Interviewer: The target is an O-methyltransferase domain-containing protein from Methyloceanibacter stevinii, possibly just one domain of it: MLDDAMRLFDVLEFADRIEFLPGDAREEVPAVADIYVLKSVLQQHDDKDAAAILENCRRAMTPGARLVVHERLMPEDPSADPEAIMIDLHMMAITGGKTRTLAEMESLISSAGLSVAGHRKTSGGMTAIDVRTP

The starting design is a 73-residue minibinder: SDALFDFFLNDVDEDEEVLIPIPSDEEGGKDFVRMPASVFREILRRASEDDDVDALIFPVDKDGRVVGIRIRN

Where does it sit?

Designer: All the structures and effects here are computed predictions, with no binding measurements behind them. The binder's first strand pairs with the target strand carrying Ile35 and Val37, and its second pairs with target Glu19 and Leu21. Its first helix lies against target Ile35, Val37 and Val68, and its second against target Phe14, Arg17 and Ile18.

Interviewer: How would binding shift if the binder took on F32Y/M35L?

Designer: It is predicted to weaken. Tyr32, on the second strand, keeps its backbone bond to target Leu21 and adds a hydrogen bond to target Ala25, but loses the packing Phe32 has on target Asp24 and Val29. Leu35 meets target Ile18 just as methionine does. Either mutation could be responsible, and the start remains the incumbent, our best design so far.

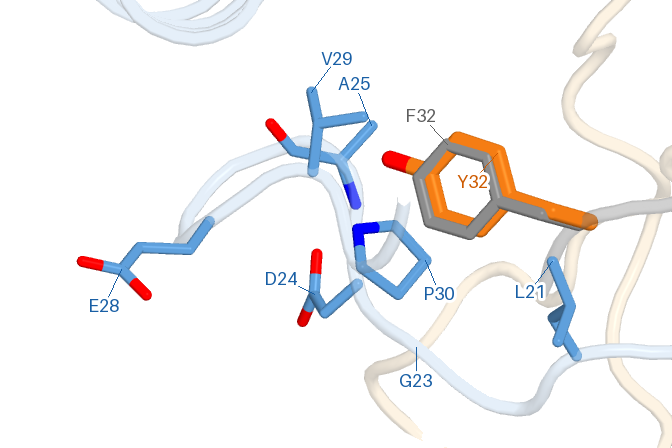
F32Y near target Leu21, Ala25 and Pro30, with the old side chain gray, the new one orange and target residues blue. Only one of the repeated predictions is pictured each time, with dashes for its possible hydrogen bonds; the text follows the consensus of the predictions, so the two can differ.

Interviewer: How's binding affected by V18K/K30Y?

Designer: Very negatively, in the prediction, and no reliable pose emerges. In the incumbent, Val18 rests on target Ile35, while Lys30 bonds backbone to backbone with target Asp24. A charge against that isoleucine is plausibly costly, though the tyrosine may contribute too.

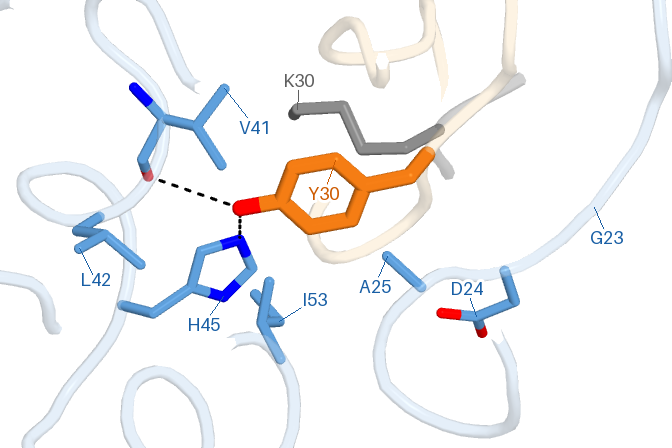
K30Y near target Asp24, Ala25, Val41 and His45.

Interviewer: Rank F32Q against the incumbent: which is predicted to bind more strongly?

Designer: The incumbent, by a wide predicted margin. Phe32 covers the target loop at Gly23, Asp24, Ala25, Val29 and Pro30, and the mutant cannot be placed with confidence. I infer that this version of the binder depends on the ring's packing, which a polar glutamine cannot supply.

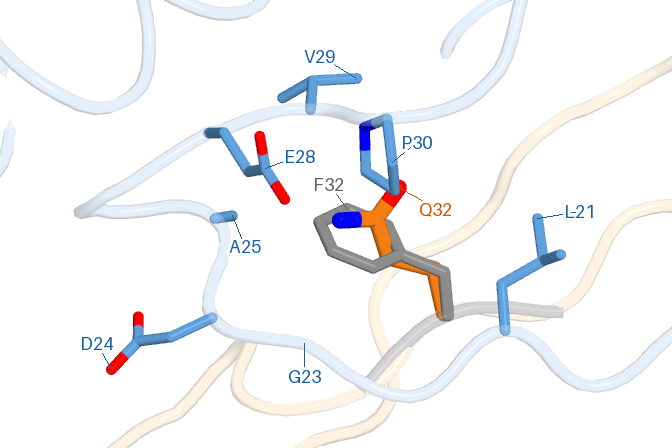
F32Q near target Leu21, Gly23, Ala25, Val29 and Pro30.

Interviewer: What would V67M do to binding?

Designer: No real shift is expected. Valine and methionine at this loop position both only graze target Val11 and Leu12, so the extra length seems to find nothing to grip. We keep valine.

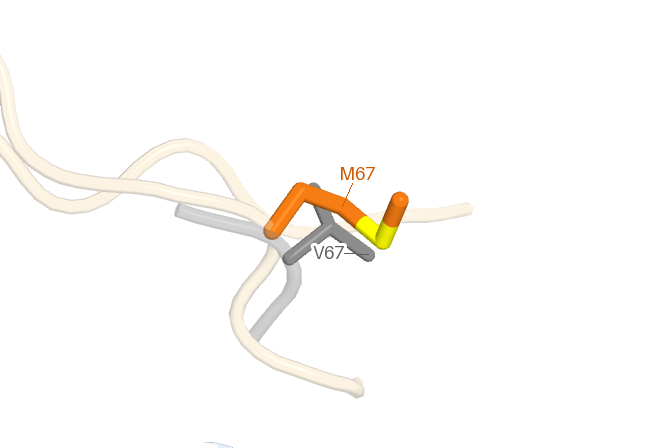
V67M, with no target residue close enough to be drawn.

Interviewer: How is binding affected by R34P/G68Q?

Designer: The predicted effect is strongly negative, leaving no trustworthy pose. Arg34 pairs its backbone with target Glu19 and forms a salt bridge to it, while Gly68 merely brushes target Leu8 and Val11. Proline lacks both the charge and a backbone NH, so it is the natural suspect, but glutamine could also crowd its loop.

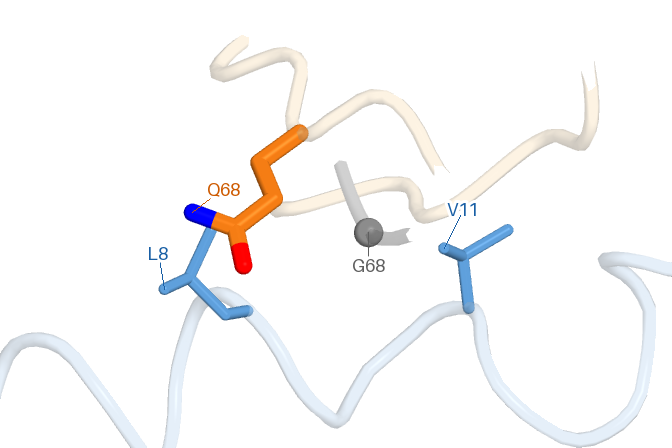
G68Q near target Leu8 and Val11, with the mutant laid onto the earlier design's pose.

Interviewer: Which is expected to bind more strongly, V12Y/R34F or the incumbent?

Designer: The incumbent appears far stronger in the prediction. Tyr12 keeps valine's contact with target Ile35 and also reaches target Arg66. Phe34 retains the backbone pairing with target Glu19 and settles on target Ala31 and Ala33, but loses the salt bridge and the hydrogen bond to target Val32. Both replacements of Arg34 remove its charge, which suggests it matters, although neither comes alone.

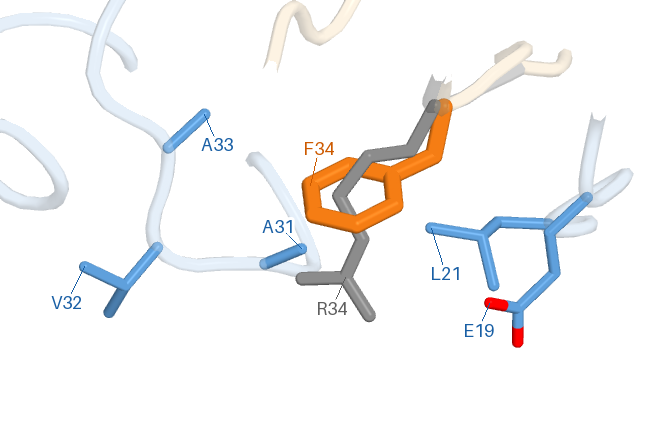
R34F near target Glu19, Leu21, Ala31, Val32 and Ala33.

Interviewer: How would binding shift with D11H/I20L?

Designer: Very little, as modelled. His11 keeps the hydrogen bond to target Arg66, presumably because it comes from the binder's backbone, and Leu20 sits on target Val37 as isoleucine does. The incumbent stays.

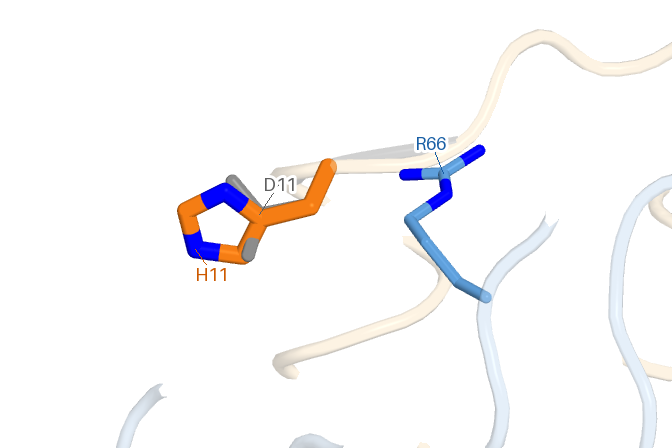
D11H beside target Arg66.

Interviewer: How's binding affected by L19M?

Designer: Negatively, according to the prediction. Met19, on the first strand, preserves the backbone pairing with target Ile35 and Val37 and the packing on target Ala31 and Tyr36, and even adds target Leu21. The contacts don't explain the decline. Perhaps branched leucine fits more snugly than flexible methionine.

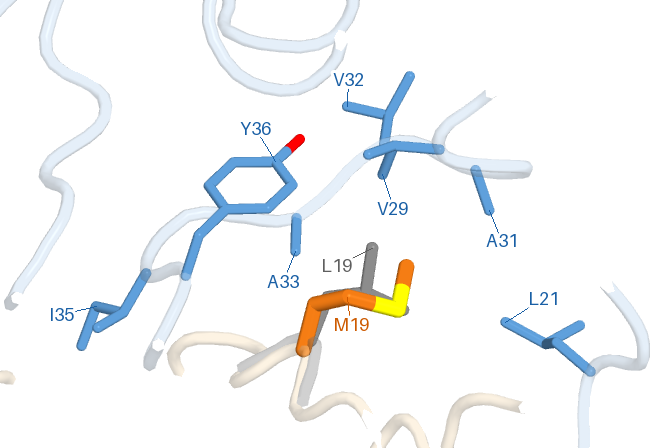
L19M near target Leu21, Ala31, Ile35 and Tyr36.

Interviewer: Rank P36A/F40L against the incumbent.

Designer: The incumbent is expected to bind much more strongly, and the mutant's placement is uncertain. Pro36 lies against target Arg17, and Phe40, in the second helix, against target Val37. Losing proline's rigidity or phenylalanine's bulk could loosen both the fold and the interface.

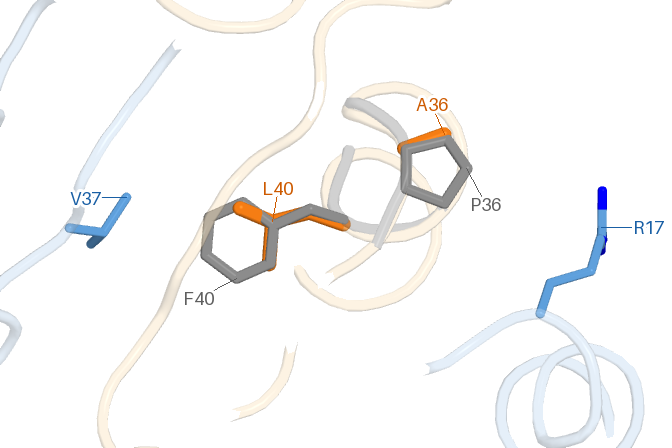
P36A/F40L with target Arg17 and Val37.

Interviewer: What happens to binding if the binder takes on L4I/V66F?

Designer: It is expected to weaken. Ile4 still touches target Val68 and His70 but loses leucine's contact with target Val37. Phe66 adds target Val11 to the existing contact with target Ile18, while binder Val60 leaves target Phe20 and binder Glu16 loses its salt bridge to target Arg66. The new shapes may disturb neighboring contacts.

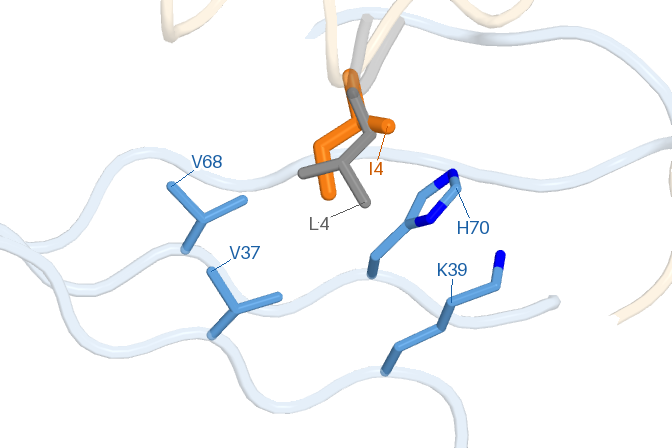
L4I near target Val37, Lys39, Val68 and His70.

Interviewer: How is binding affected by P21I/K30L?

Designer: Positively, in the prediction. Pro21 packs on target Leu38 and Val41 but has no backbone NH to offer. Ile21 keeps the Leu38 contact and pairs with the backbones of target Val37 and Lys39, extending the shared sheet. Leu30 trades lysine's backbone bond to target Asp24 for nonpolar contact with target Ala25 and Val41. Both changes plausibly help, and this mutant becomes the incumbent.

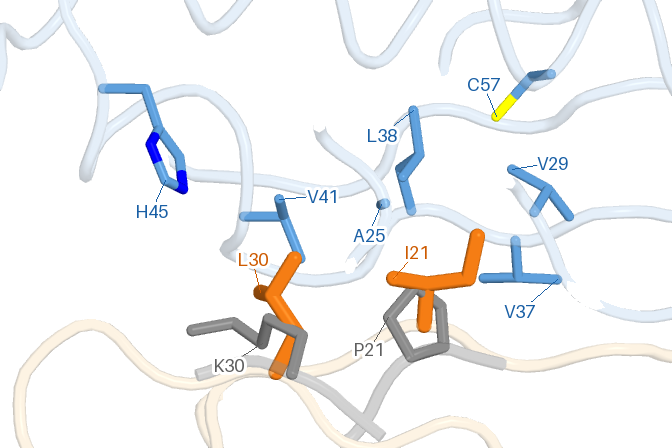
P21I/K30L near target Ala25, Val37, Leu38 and Val41.

Interviewer: Which is predicted to be stronger, that new incumbent or its E17D/R72E mutant?

Designer: The incumbent appears stronger, as computed. Asp17 keeps glutamate's backbone pairing with target Asp34 and Ile35, but puts its negative charge close to that Asp34. Glu72, on the binder's fourth strand, loses arginine's packing on target Ala5 and Met6. Repulsion, lost packing or both could account for it.

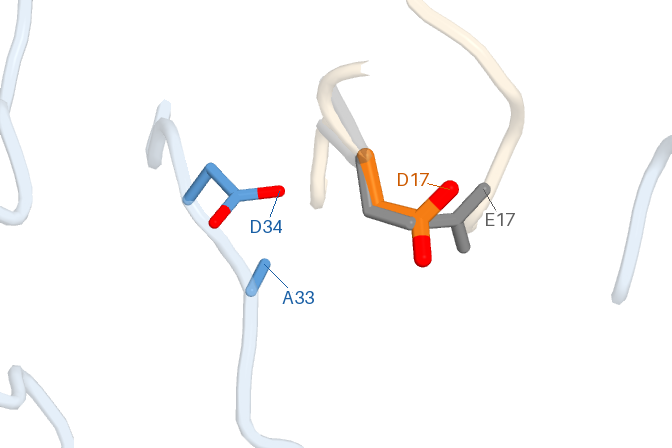
E17D beside target Ala33 and Asp34.

Interviewer: How would binding shift with L19M in this background?

Designer: It is predicted to weaken here too. Methionine holds the strand pairing and target Tyr36, and exchanges target Ala31 for target Leu21 and Pro30. The contacts again give no clear cause, but the preference for leucine now shows in two backgrounds.

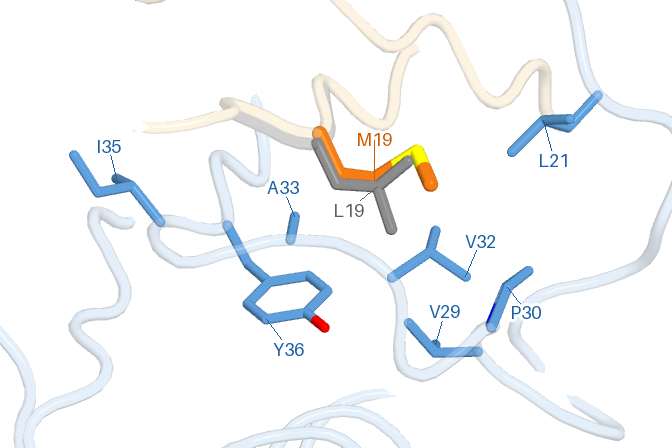
L19M near target Leu21, Pro30, Ile35 and Tyr36.

Interviewer: How's binding affected by I69D/R70Y?

Designer: Negatively, the prediction says, and the binder shifts position. Ile69 pairs with the backbone of target Phe9 and packs on target Val11, whereas Asp69 makes no lasting contact. Tyr70 rests on target Leu8, which arginine only skims. Aspartate is a poor strand former and a poor partner for valine, so its cost may outweigh that added contact.

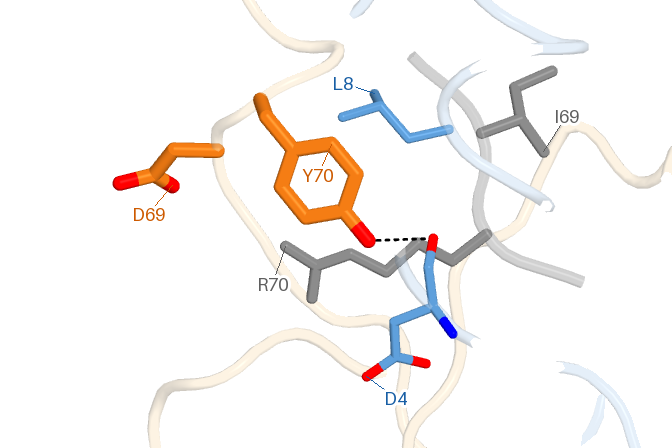
I69D/R70Y near target Asp4 and Leu8, with the old binder laid onto the new pose.

Interviewer: Rank F8R/V66I against the incumbent.

Designer: The incumbent looks far stronger in the prediction. Phe8, in the first helix, covers target Ile35 and Val37, while Arg8 abandons them and hardly reaches target Arg66 and Asp130. Ile66 keeps target Ile18 and adds target Phe20. Uncovering the hydrophobic patch is the likelier cause, though the mutations come together.

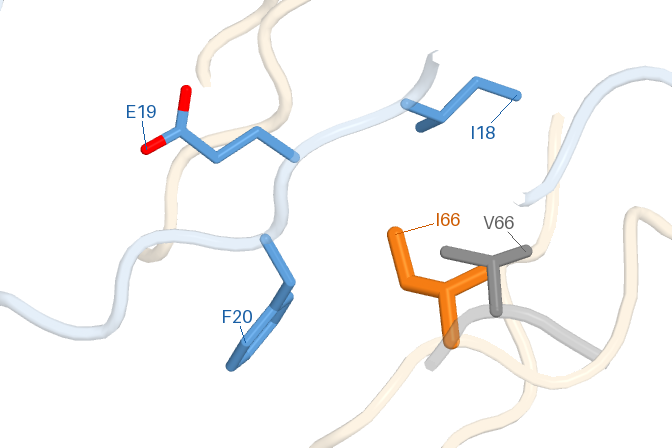
V66I near target Ile18, Glu19 and Phe20.

Interviewer: What would D52S do to binding?

Designer: The prediction is that it would weaken it. Asp52, in a binder loop, hydrogen-bonds to target Thr122 and the backbone of target Met126, and nestles against target Gly124. Ser52 holds none of these contacts steadily. The shorter, neutral side chain seems unable to stand in for the carboxylate.

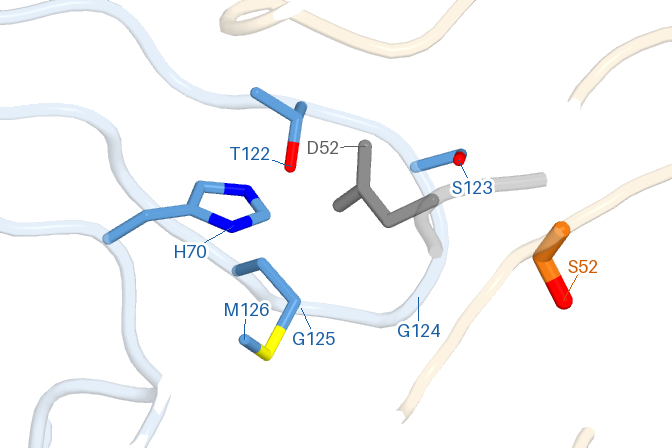
D52S near target Thr122, Gly124 and Met126.

Interviewer: How is binding affected by G29K?

Designer: Positively, as modelled, so it joins the incumbent. Neither glycine nor lysine here has a stable contact with the target, so there is no direct explanation. However, binder Leu30 gains target His45, and binder Leu19 moves from target Ala31 to target Pro30 and Val32. Replacing a flexible glycine may steady the loop.

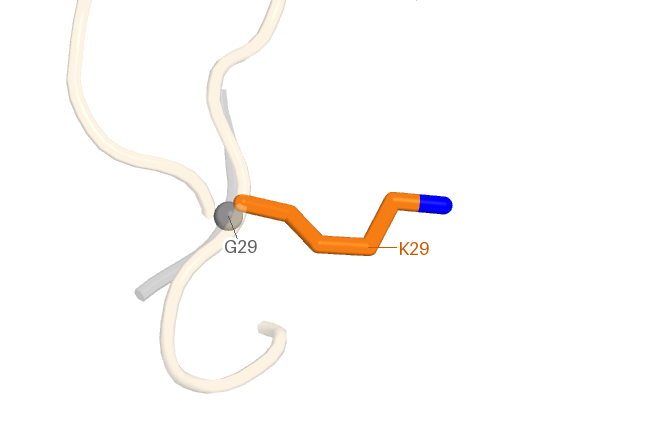
G29K, with no target residue close enough to be drawn.

Interviewer: Which is predicted to bind more strongly, F32Q/I71V or the incumbent?

Designer: The mutant appears stronger in the prediction and takes over. Gln32 gives up the ring's packing on the target loop, keeps the backbone bond to target Leu21 and adds a hydrogen bond to the backbone of target Pro22. Val71, like isoleucine, pairs with target Arg7 and packs on target Phe9. Binder Ile21 now reaches target Ala25, and binder Leu30 bonds to target Asp24. F32Q alone is very damaging in the starting design, so Ile21 and Leu30 may now cover for the ring, though I71V could also play a part.

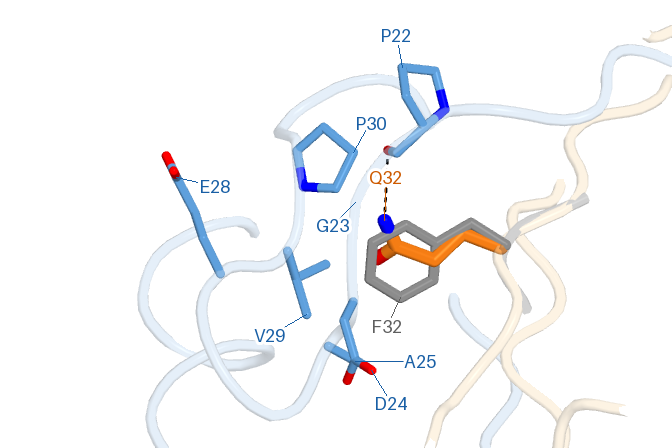
F32Q near target Pro22, Gly23, Ala25 and Pro30.

Interviewer: Which design is best overall?

Designer: That one, carrying P21I/G29K/K30L/F32Q/I71V. It has a confidently modelled interface and is predicted to bind far better than the start: SDALFDFFLNDVDEDEEVLIIIPSDEEGKLDQVRMPASVFREILRRASEDDDVDALIFPVDKDGRVVGIRVRN

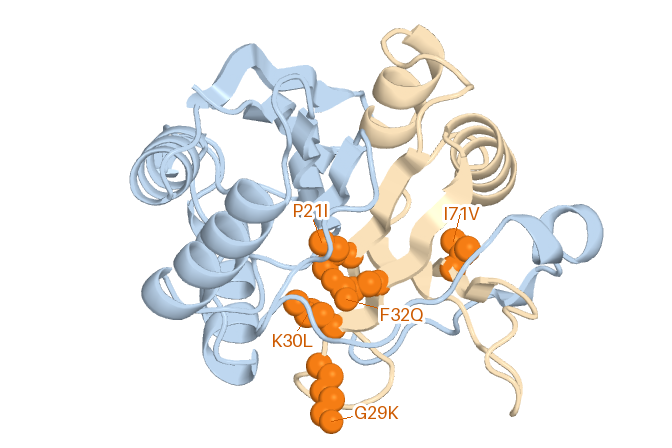
The final complex, with the target pale blue, the binder pale orange and side chains that differ from the start as orange spheres.

Interviewer: So what does this target want from a binder?

Designer: The predictions favor backbone pairing along its strands, supported by nonpolar side chains. On the binder, that means Phe8 and Val18 over target Ile35, leucine rather than methionine at 19, and Ile69 against target Val11. They also favor Ile21 to extend the sheet, together with Leu30 on target Ala25 and Val41. The favored polar anchors are binder Arg34 at target Glu19 and binder Asp52 at the target loop from Thr122 to Met126, with Lys29 helping indirectly.

They disfavor charges on the hydrophobic patches, proline where a strand needs its NH, and acids crowding target Asp34, though those lessons rest on paired mutations. Binder position 32 depends on context: the predictions favor phenylalanine in the starting design, and glutamine only alongside the other retained mutations.